Engineer: A lone tyrosine sits among the strands of this site on an SH3 domain-containing protein from Chloroflexota. The binder is a nanobody, numbered sequentially rather than by an antibody scheme.

Target: MSKKLLNQGFRLGLALLLLAACSGGAKKDPIPKFNKGARITVQPKDESPSIIMYTNCMIQEATVVGVAGRNDETEVIDRMLRFKSTDGEERACTGDQWWYKITAGEPPTVGWLPEEDLVK

Starting binder: QVQLVESGGGMVQPGGSLRLSCAASGFTFSKPIMSWVRRAPGKGPEWVSTINPKDGATYYADSVKGRFTISRDNAKNTLYLQMNSLKPEDTALYYCARERWDKEGPKVIRHWGQGTQVTVSS

The two are predicted to dock like this:
Amino acid sequence: MSKKLLNQGFRLGLALLLLAACSGGAKKDPIPKFNKGARITVQPKDESPSIIMYTNCMIQEATVVGVAGRNDETEVIDRMLRFKSTDGEERACTGDQWWYKITAGEPPTVGWLPEEDLVK
Amino acid sequence: QVQLVESGGGMVQPGGSLRLSCAASGFTFSKPIMSWVRRAPGKGPEWVSTINPKDGATYYADSVKGRFTISRDNAKNTLYLQMNSLKPEDTALYYCARERWDKEGPKVIRHWGQGTQVTVSS
């Protein structure tokens, strides 16, 4: 096989595969585990007794709103995968995952939590 | 690898003061959000205070505002909680917690210390 012919065929095949993968990969958004209105339970992935809730999913820019306790049961109000940072750029949510708006804690408080800390 | 060790707890009378320390190792201390959380006997966890390392902003639960101050010393890799005007309802096991930061990617790992006991009693 000539190096040039292999490179052309490989490049065309790779380009088509990359275009197909990029097209499929261009829809890169992970599928959210929960829809609005789903009933869910707060189950921090680590052994934390609680988890801090934030005003949005960019925790180093967000304000703390409260704490959700392990085993709090709640309902999904909304979700997001990206947020517009204070510098104007839209960025992926912390942890590169879906975040969910819920009501939890005592007193009940509305805030955002990452998908990995929630279960059905 | 990540370690958080709380100290400075003890028994104190109402109106007294304590300063809790959290010695941190195994990560770049100046990057993640750090918090104090407490658990009173027979109760669930209660968030106490948070410090954002980027802008130094501090946040407090209503029950401790004006009495408690969170701070950090990046040179000593230590988080502090100054507790003044202590009340019996402040009796709890106090934990420091490290939140993840964005560059840790999809590994969302919070770490908690073992806790330090604070008892406010006459």

Analyst: All structures and binding outcomes here are computational estimates, and none has been measured.

Engineer: The start is our incumbent. Its Thr50 rests on target Val64, and its Asn52 grazes target Gln60. In CDR3, Arg110 forms salt bridges with target Asp46 and Asp117 and touches Ile51. Do Thr50Phe, Asn52Leu and Arg110Tyr together make a better or worse binder?

Analyst: A worse one, by prediction. No reliable pose emerges, and no single replacement can be blamed.

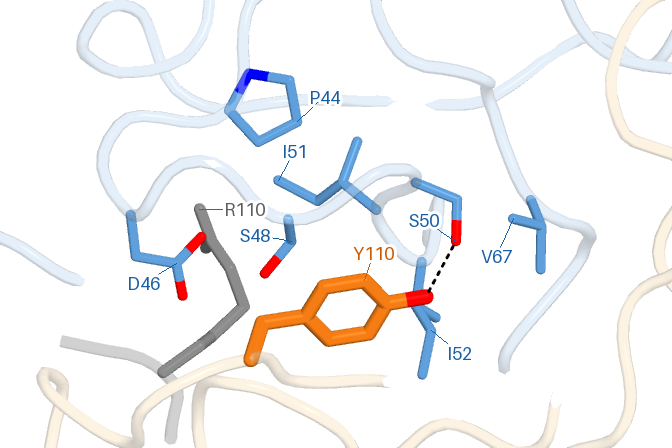
Arg110Tyr near target Asp46, Ile51 and Ile52, with the old side chain gray, the new one orange and target residues blue. The close-ups each come from a single predicted structure, whose polar contacts are dashed; the text follows the consensus of the predictions, so the two can differ.

Engineer: Pro106 in CDR3 brushes target Gly95 and Glu116. Does Pro106Asn weaken or strengthen the grip?

Analyst: It strengthens the predicted grip and joins the incumbent. The asparagine finds no lasting partner, though binder Trp47 gains contact with target Val65. Removing proline's backbone constraint may let the loop settle differently.

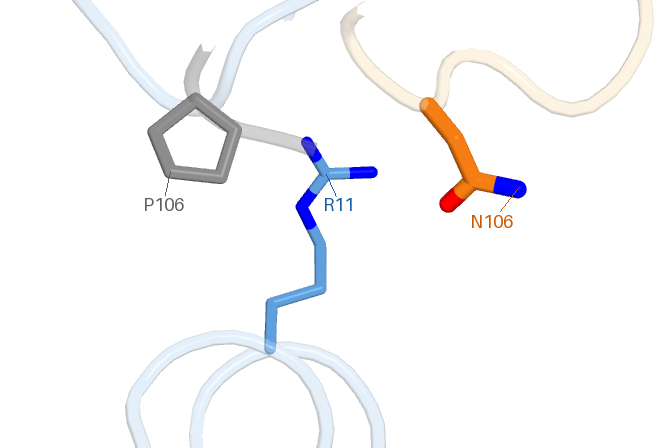
Pro106Asn with target Arg11, the old binder overlaid on the new pose.

Engineer: Glu99 in CDR3 hydrogen-bonds to that tyrosine, target Tyr54. True or false: Glu99Phe would outperform the incumbent.

Analyst: False, it is expected to do far worse, with no dependable pose. Phenylalanine cannot keep the hydrogen bond and may be too bulky.

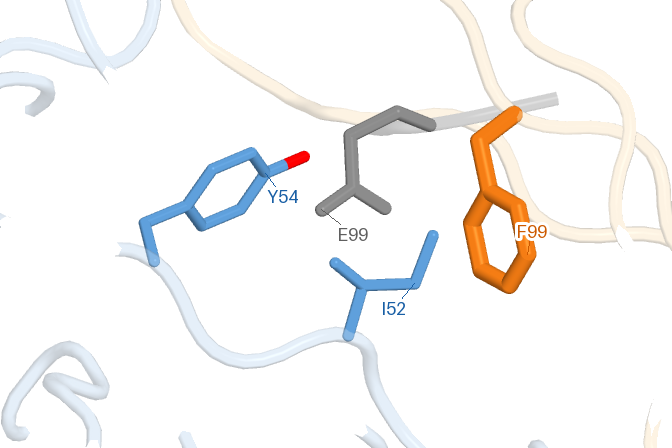
Glu99Phe beside target Ile52 and Tyr54.

Engineer: Ser35 in CDR1 just reaches target Ile52. Is the binder better or worse with Ser35Val?

Analyst: Far better in the predictions, and this becomes the incumbent. Valine packs against target Ile52, probably a better match for that hydrophobic side chain than a hydroxyl. Binder Val37 and Pro45 gain contact with target Val67, and Pro45 adds a backbone hydrogen bond with target Glu106. Binder Arg100 loses its salt bridges to target Glu116 and Asp117.

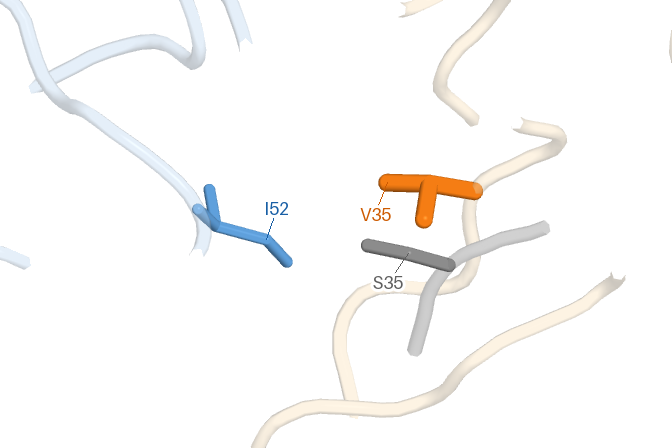
Ser35Val beside target Ile52.

Engineer: Binder Arg110 now lies against target Ile51 and pairs with Asp117. Does Arg110Phe loosen or tighten the hold?

Analyst: It greatly loosens the modelled hold. The ring meets target Ser48 and Ile52, but the salt bridge goes, and binder Glu99 and Trp112 lose packing. Hydrophobic contact seems a poor substitute for charge beside these acidic loops.

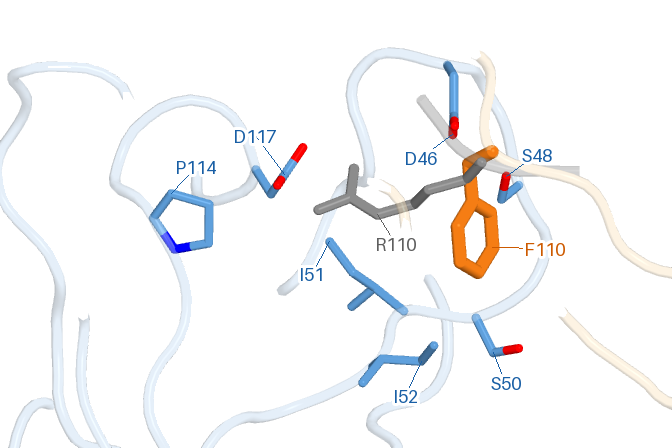
Arg110Phe among target Ser48, Ile51, Ile52 and Asp117.

Engineer: Binder Glu99 now nestles against target Ile52 and Tyr54, still hydrogen-bonded to the latter. True or false: Glu99Met would beat the incumbent.

Analyst: False, its computed binding is far worse. Methionine keeps both packing contacts, and other CDR3 residues gain some, which points to the missing hydrogen bond as the cost.

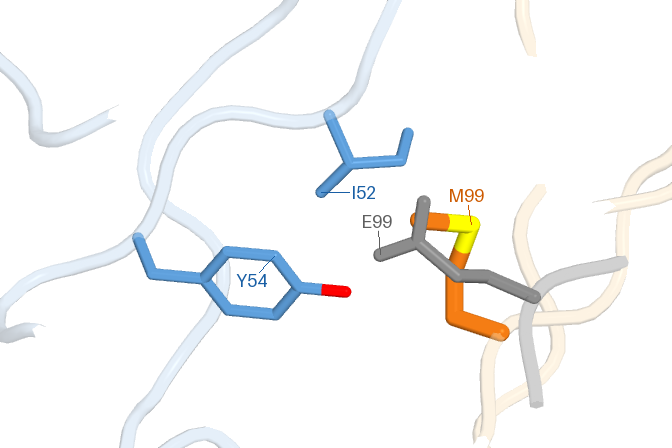
Glu99Met beside target Ile52 and Tyr54.

Engineer: Does Arg110Leu, replacing the binder's partner for target Ile51 and Asp117, give a better or worse binder?

Analyst: A far worse one is predicted, without a trustworthy pose. Leucine has no charge to offer the aspartate, which is a plausible cause.

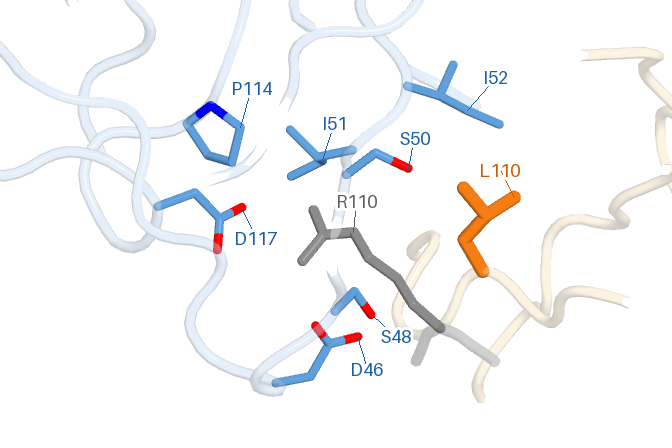
Arg110Leu near target Asp46, Ile51 and Asp117.

Engineer: Arg110Glu reverses the charge facing target Asp117. Does that weaken or strengthen the grip?

Analyst: It weakens the predicted grip, though less than phenylalanine or leucine does. Glutamate touches target Ile51 and Ile52 and hydrogen-bonds to the latter's backbone, while binder Arg100 regains both salt bridges. These may partly offset the lost pairing.

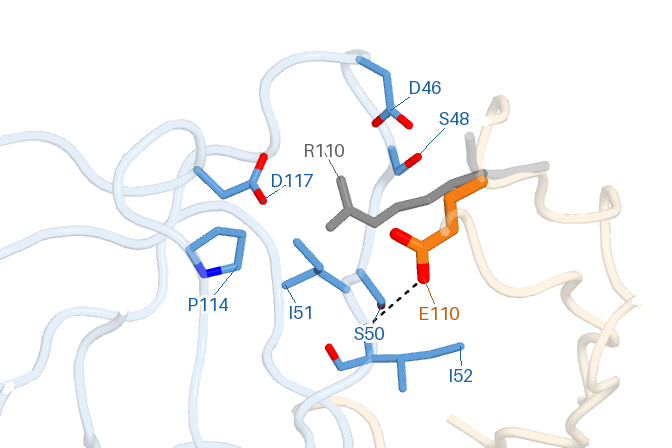
Arg110Glu near target Ile51, Ile52 and Asp117.

Engineer: Lys103 in CDR3 only skims target Gln60. True or false: Lys103Gln would outperform the incumbent.

Analyst: False, it is predicted to fall far short. Glutamine skims the same residue, and nearby binder residues gain interactions, so the contacts do not explain this.

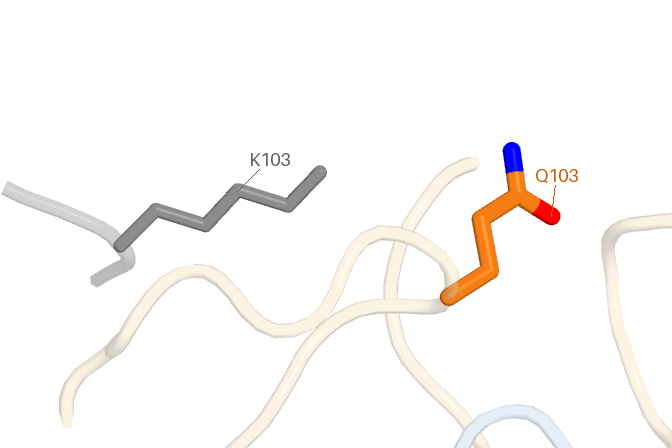
Lys103Gln, with the old binder overlaid on the new pose and no target residue near enough to draw.

Engineer: Binder Val35 sits against target Ile52. Does Val35Ala make a better or worse binder?

Analyst: A much worse one, as modelled. Alanine hardly reaches the isoleucine, and binder Val37 loses target Val67. Like serine, it seems too small to fill the space.

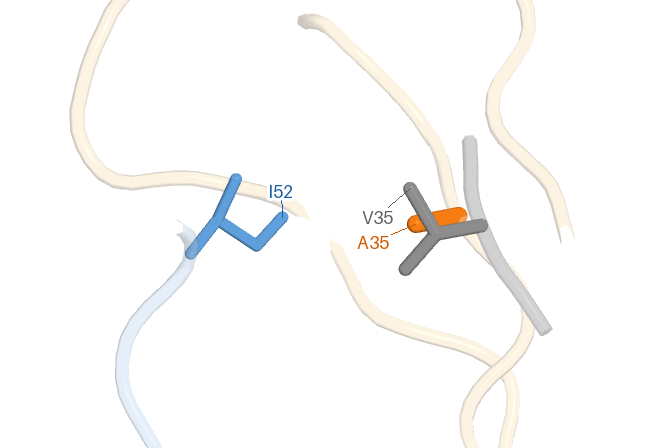
Val35Ala beside target Ile52.

Engineer: Glu99Val changes the binder's contact with target Ile52 and Tyr54. Is the grip weaker or stronger?

Analyst: Weaker, by prediction. Valine keeps the isoleucine but loses the tyrosine, again suggesting that the hydrogen bond matters. New bonds from binder Asn106 to target Asp96 and binder Arg110 to target Ser48 may soften the loss.

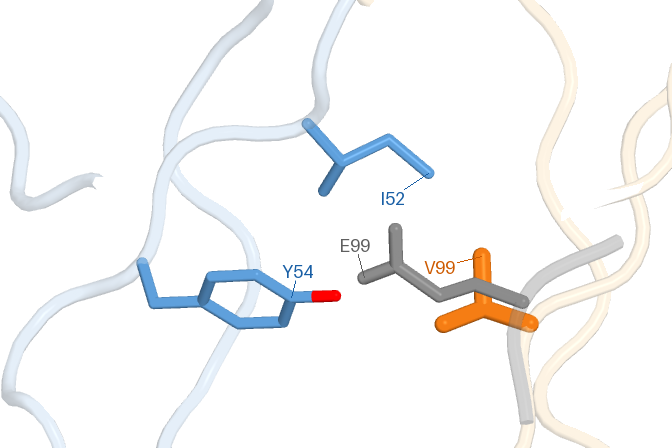
Glu99Val beside target Ile52 and Tyr54.

Engineer: Binder Trp101 lies on target Ile59 and Thr94, binder Asn106 grazes target Gly95, and binder Arg110 holds target Ile51 and Asp117. True or false: a variant combining Trp101Tyr, Asn106Leu and Arg110Leu would beat the incumbent.

Analyst: False, it is expected to trail badly. The pose shifts, and neither leucine makes firm contact. The new tyrosine keeps the old partners, adds target Trp99 and hydrogen-bonds to target Glu116. Arg110Leu is damaging alone and could account for the drop.

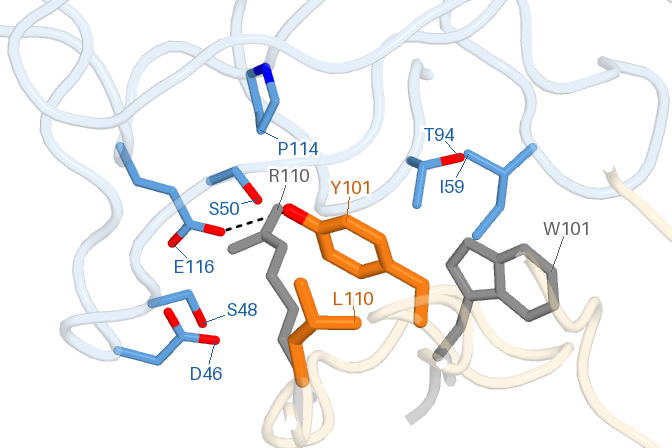
Trp101Tyr and Arg110Leu with target Asp46, Ile59, Thr94 and Glu116.

Engineer: Does Glu99Trp, replacing the binder residue that touches target Ile52 and bonds to Tyr54, make a better or worse binder?

Analyst: A far worse one, as computed, and no credible pose results. Like phenylalanine, tryptophan removes the carboxylate that accepts the tyrosine's hydrogen bond, and it may crowd the strand too.

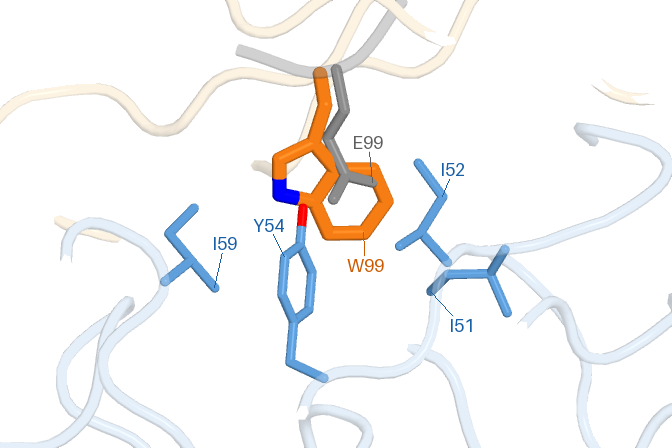
Glu99Trp near target Ile51, Ile52, Tyr54 and Ile59.

Engineer: Binder Gly105 has no stable partner, while Glu99 meets target Ile52 and Tyr54, and binder Trp101 meets target Ile59 and Thr94. Do Glu99Asp, Trp101Val and Gly105Thr weaken or strengthen the grip?

Analyst: They strengthen the predicted grip, and all three enter the incumbent. Aspartate keeps target Ile52 and the bond to Tyr54, valine adds target Gln60, and threonine brushes target Gly95 and Asp96. Binder Asn106 now hydrogen-bonds to those last two, and binder Ile33 reaches target Ile59. CDR3 may fit more closely, but no replacement earns the credit alone.

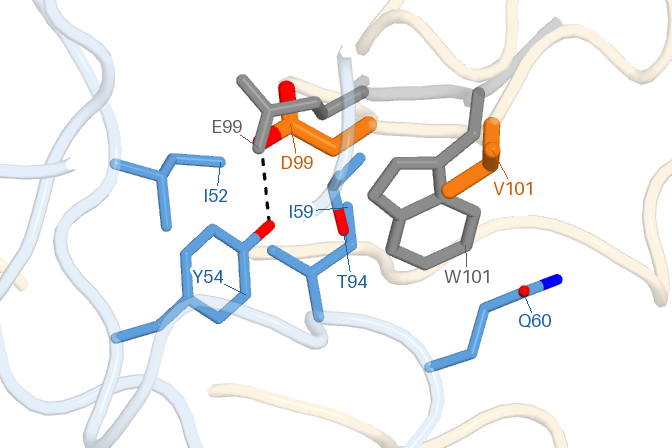
Trp101Val and Glu99Asp with target Ile52, Tyr54, Ile59, Gln60 and Thr94.

Engineer: Binder Asn106 hydrogen-bonds to target Asp96 and the backbones of Cys93 and Gly95. True or false: Asn106Thr would outperform the incumbent.

Analyst: False, the two are predicted to roughly tie, so asparagine stays. Threonine gives up target Cys93 and Asp96 but adds a bond to the Gly95 backbone, and binder Lys107 settles against target Glu116. The gains probably balance the losses.

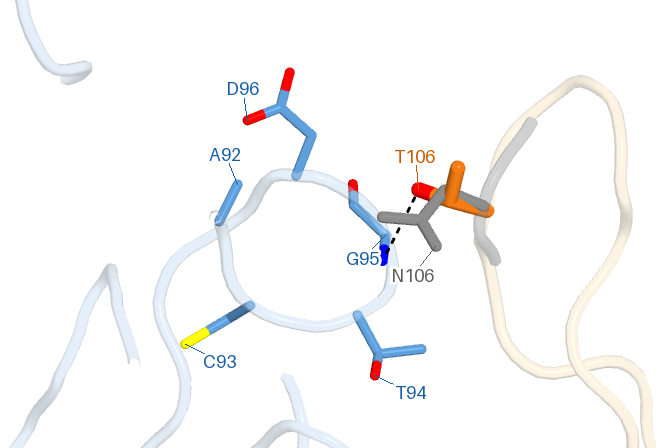
Asn106Thr beside target Cys93, Gly95 and Asp96.

Engineer: Which variant is best overall?

Analyst: The one carrying Ser35Val, Glu99Asp, Trp101Val, Gly105Thr and Pro106Asn, which is predicted to bind far better than the start, with a confidently modelled interface.

Final binder: QVQLVESGGGMVQPGGSLRLSCAASGFTFSKPIMVWVRRAPGKGPEWVSTINPKDGATYYADSVKGRFTISRDNAKNTLYLQMNSLKPEDTALYYCARDRVDKETNKVIRHWGQGTQVTVSS

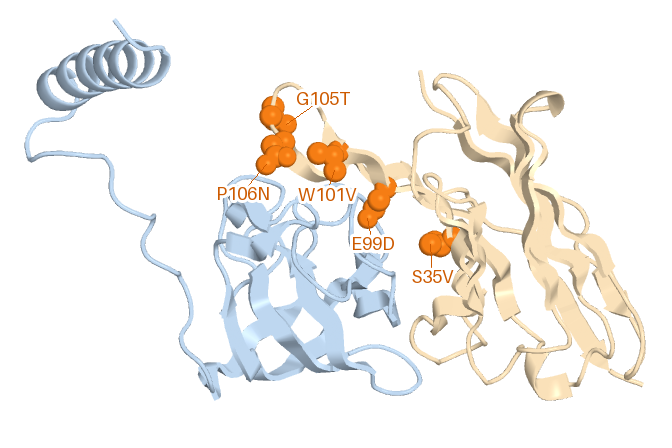
The final complex, with the target pale blue, the binder pale orange and side chains that differ from the start as orange spheres.

Engineer: So what does this target want from a binder?

Analyst: The predictions favor hydrophobic cover for its strands, with binder Val35 on target Ile52 and framework Val37, Pro45 and Trp47 around target Val67. In CDR3 they favor an acidic residue at 99 bonding to target Tyr54, and arginine at 110 pairing with target Asp46 and Asp117. Binder position 106 accepts asparagine or threonine against the target's Gly95 loop. On the binder, they argue against shrinking Val35, putting hydrophobic residues at 99 or 110, reversing the charge at 110 and, for unclear reasons, Lys103Gln.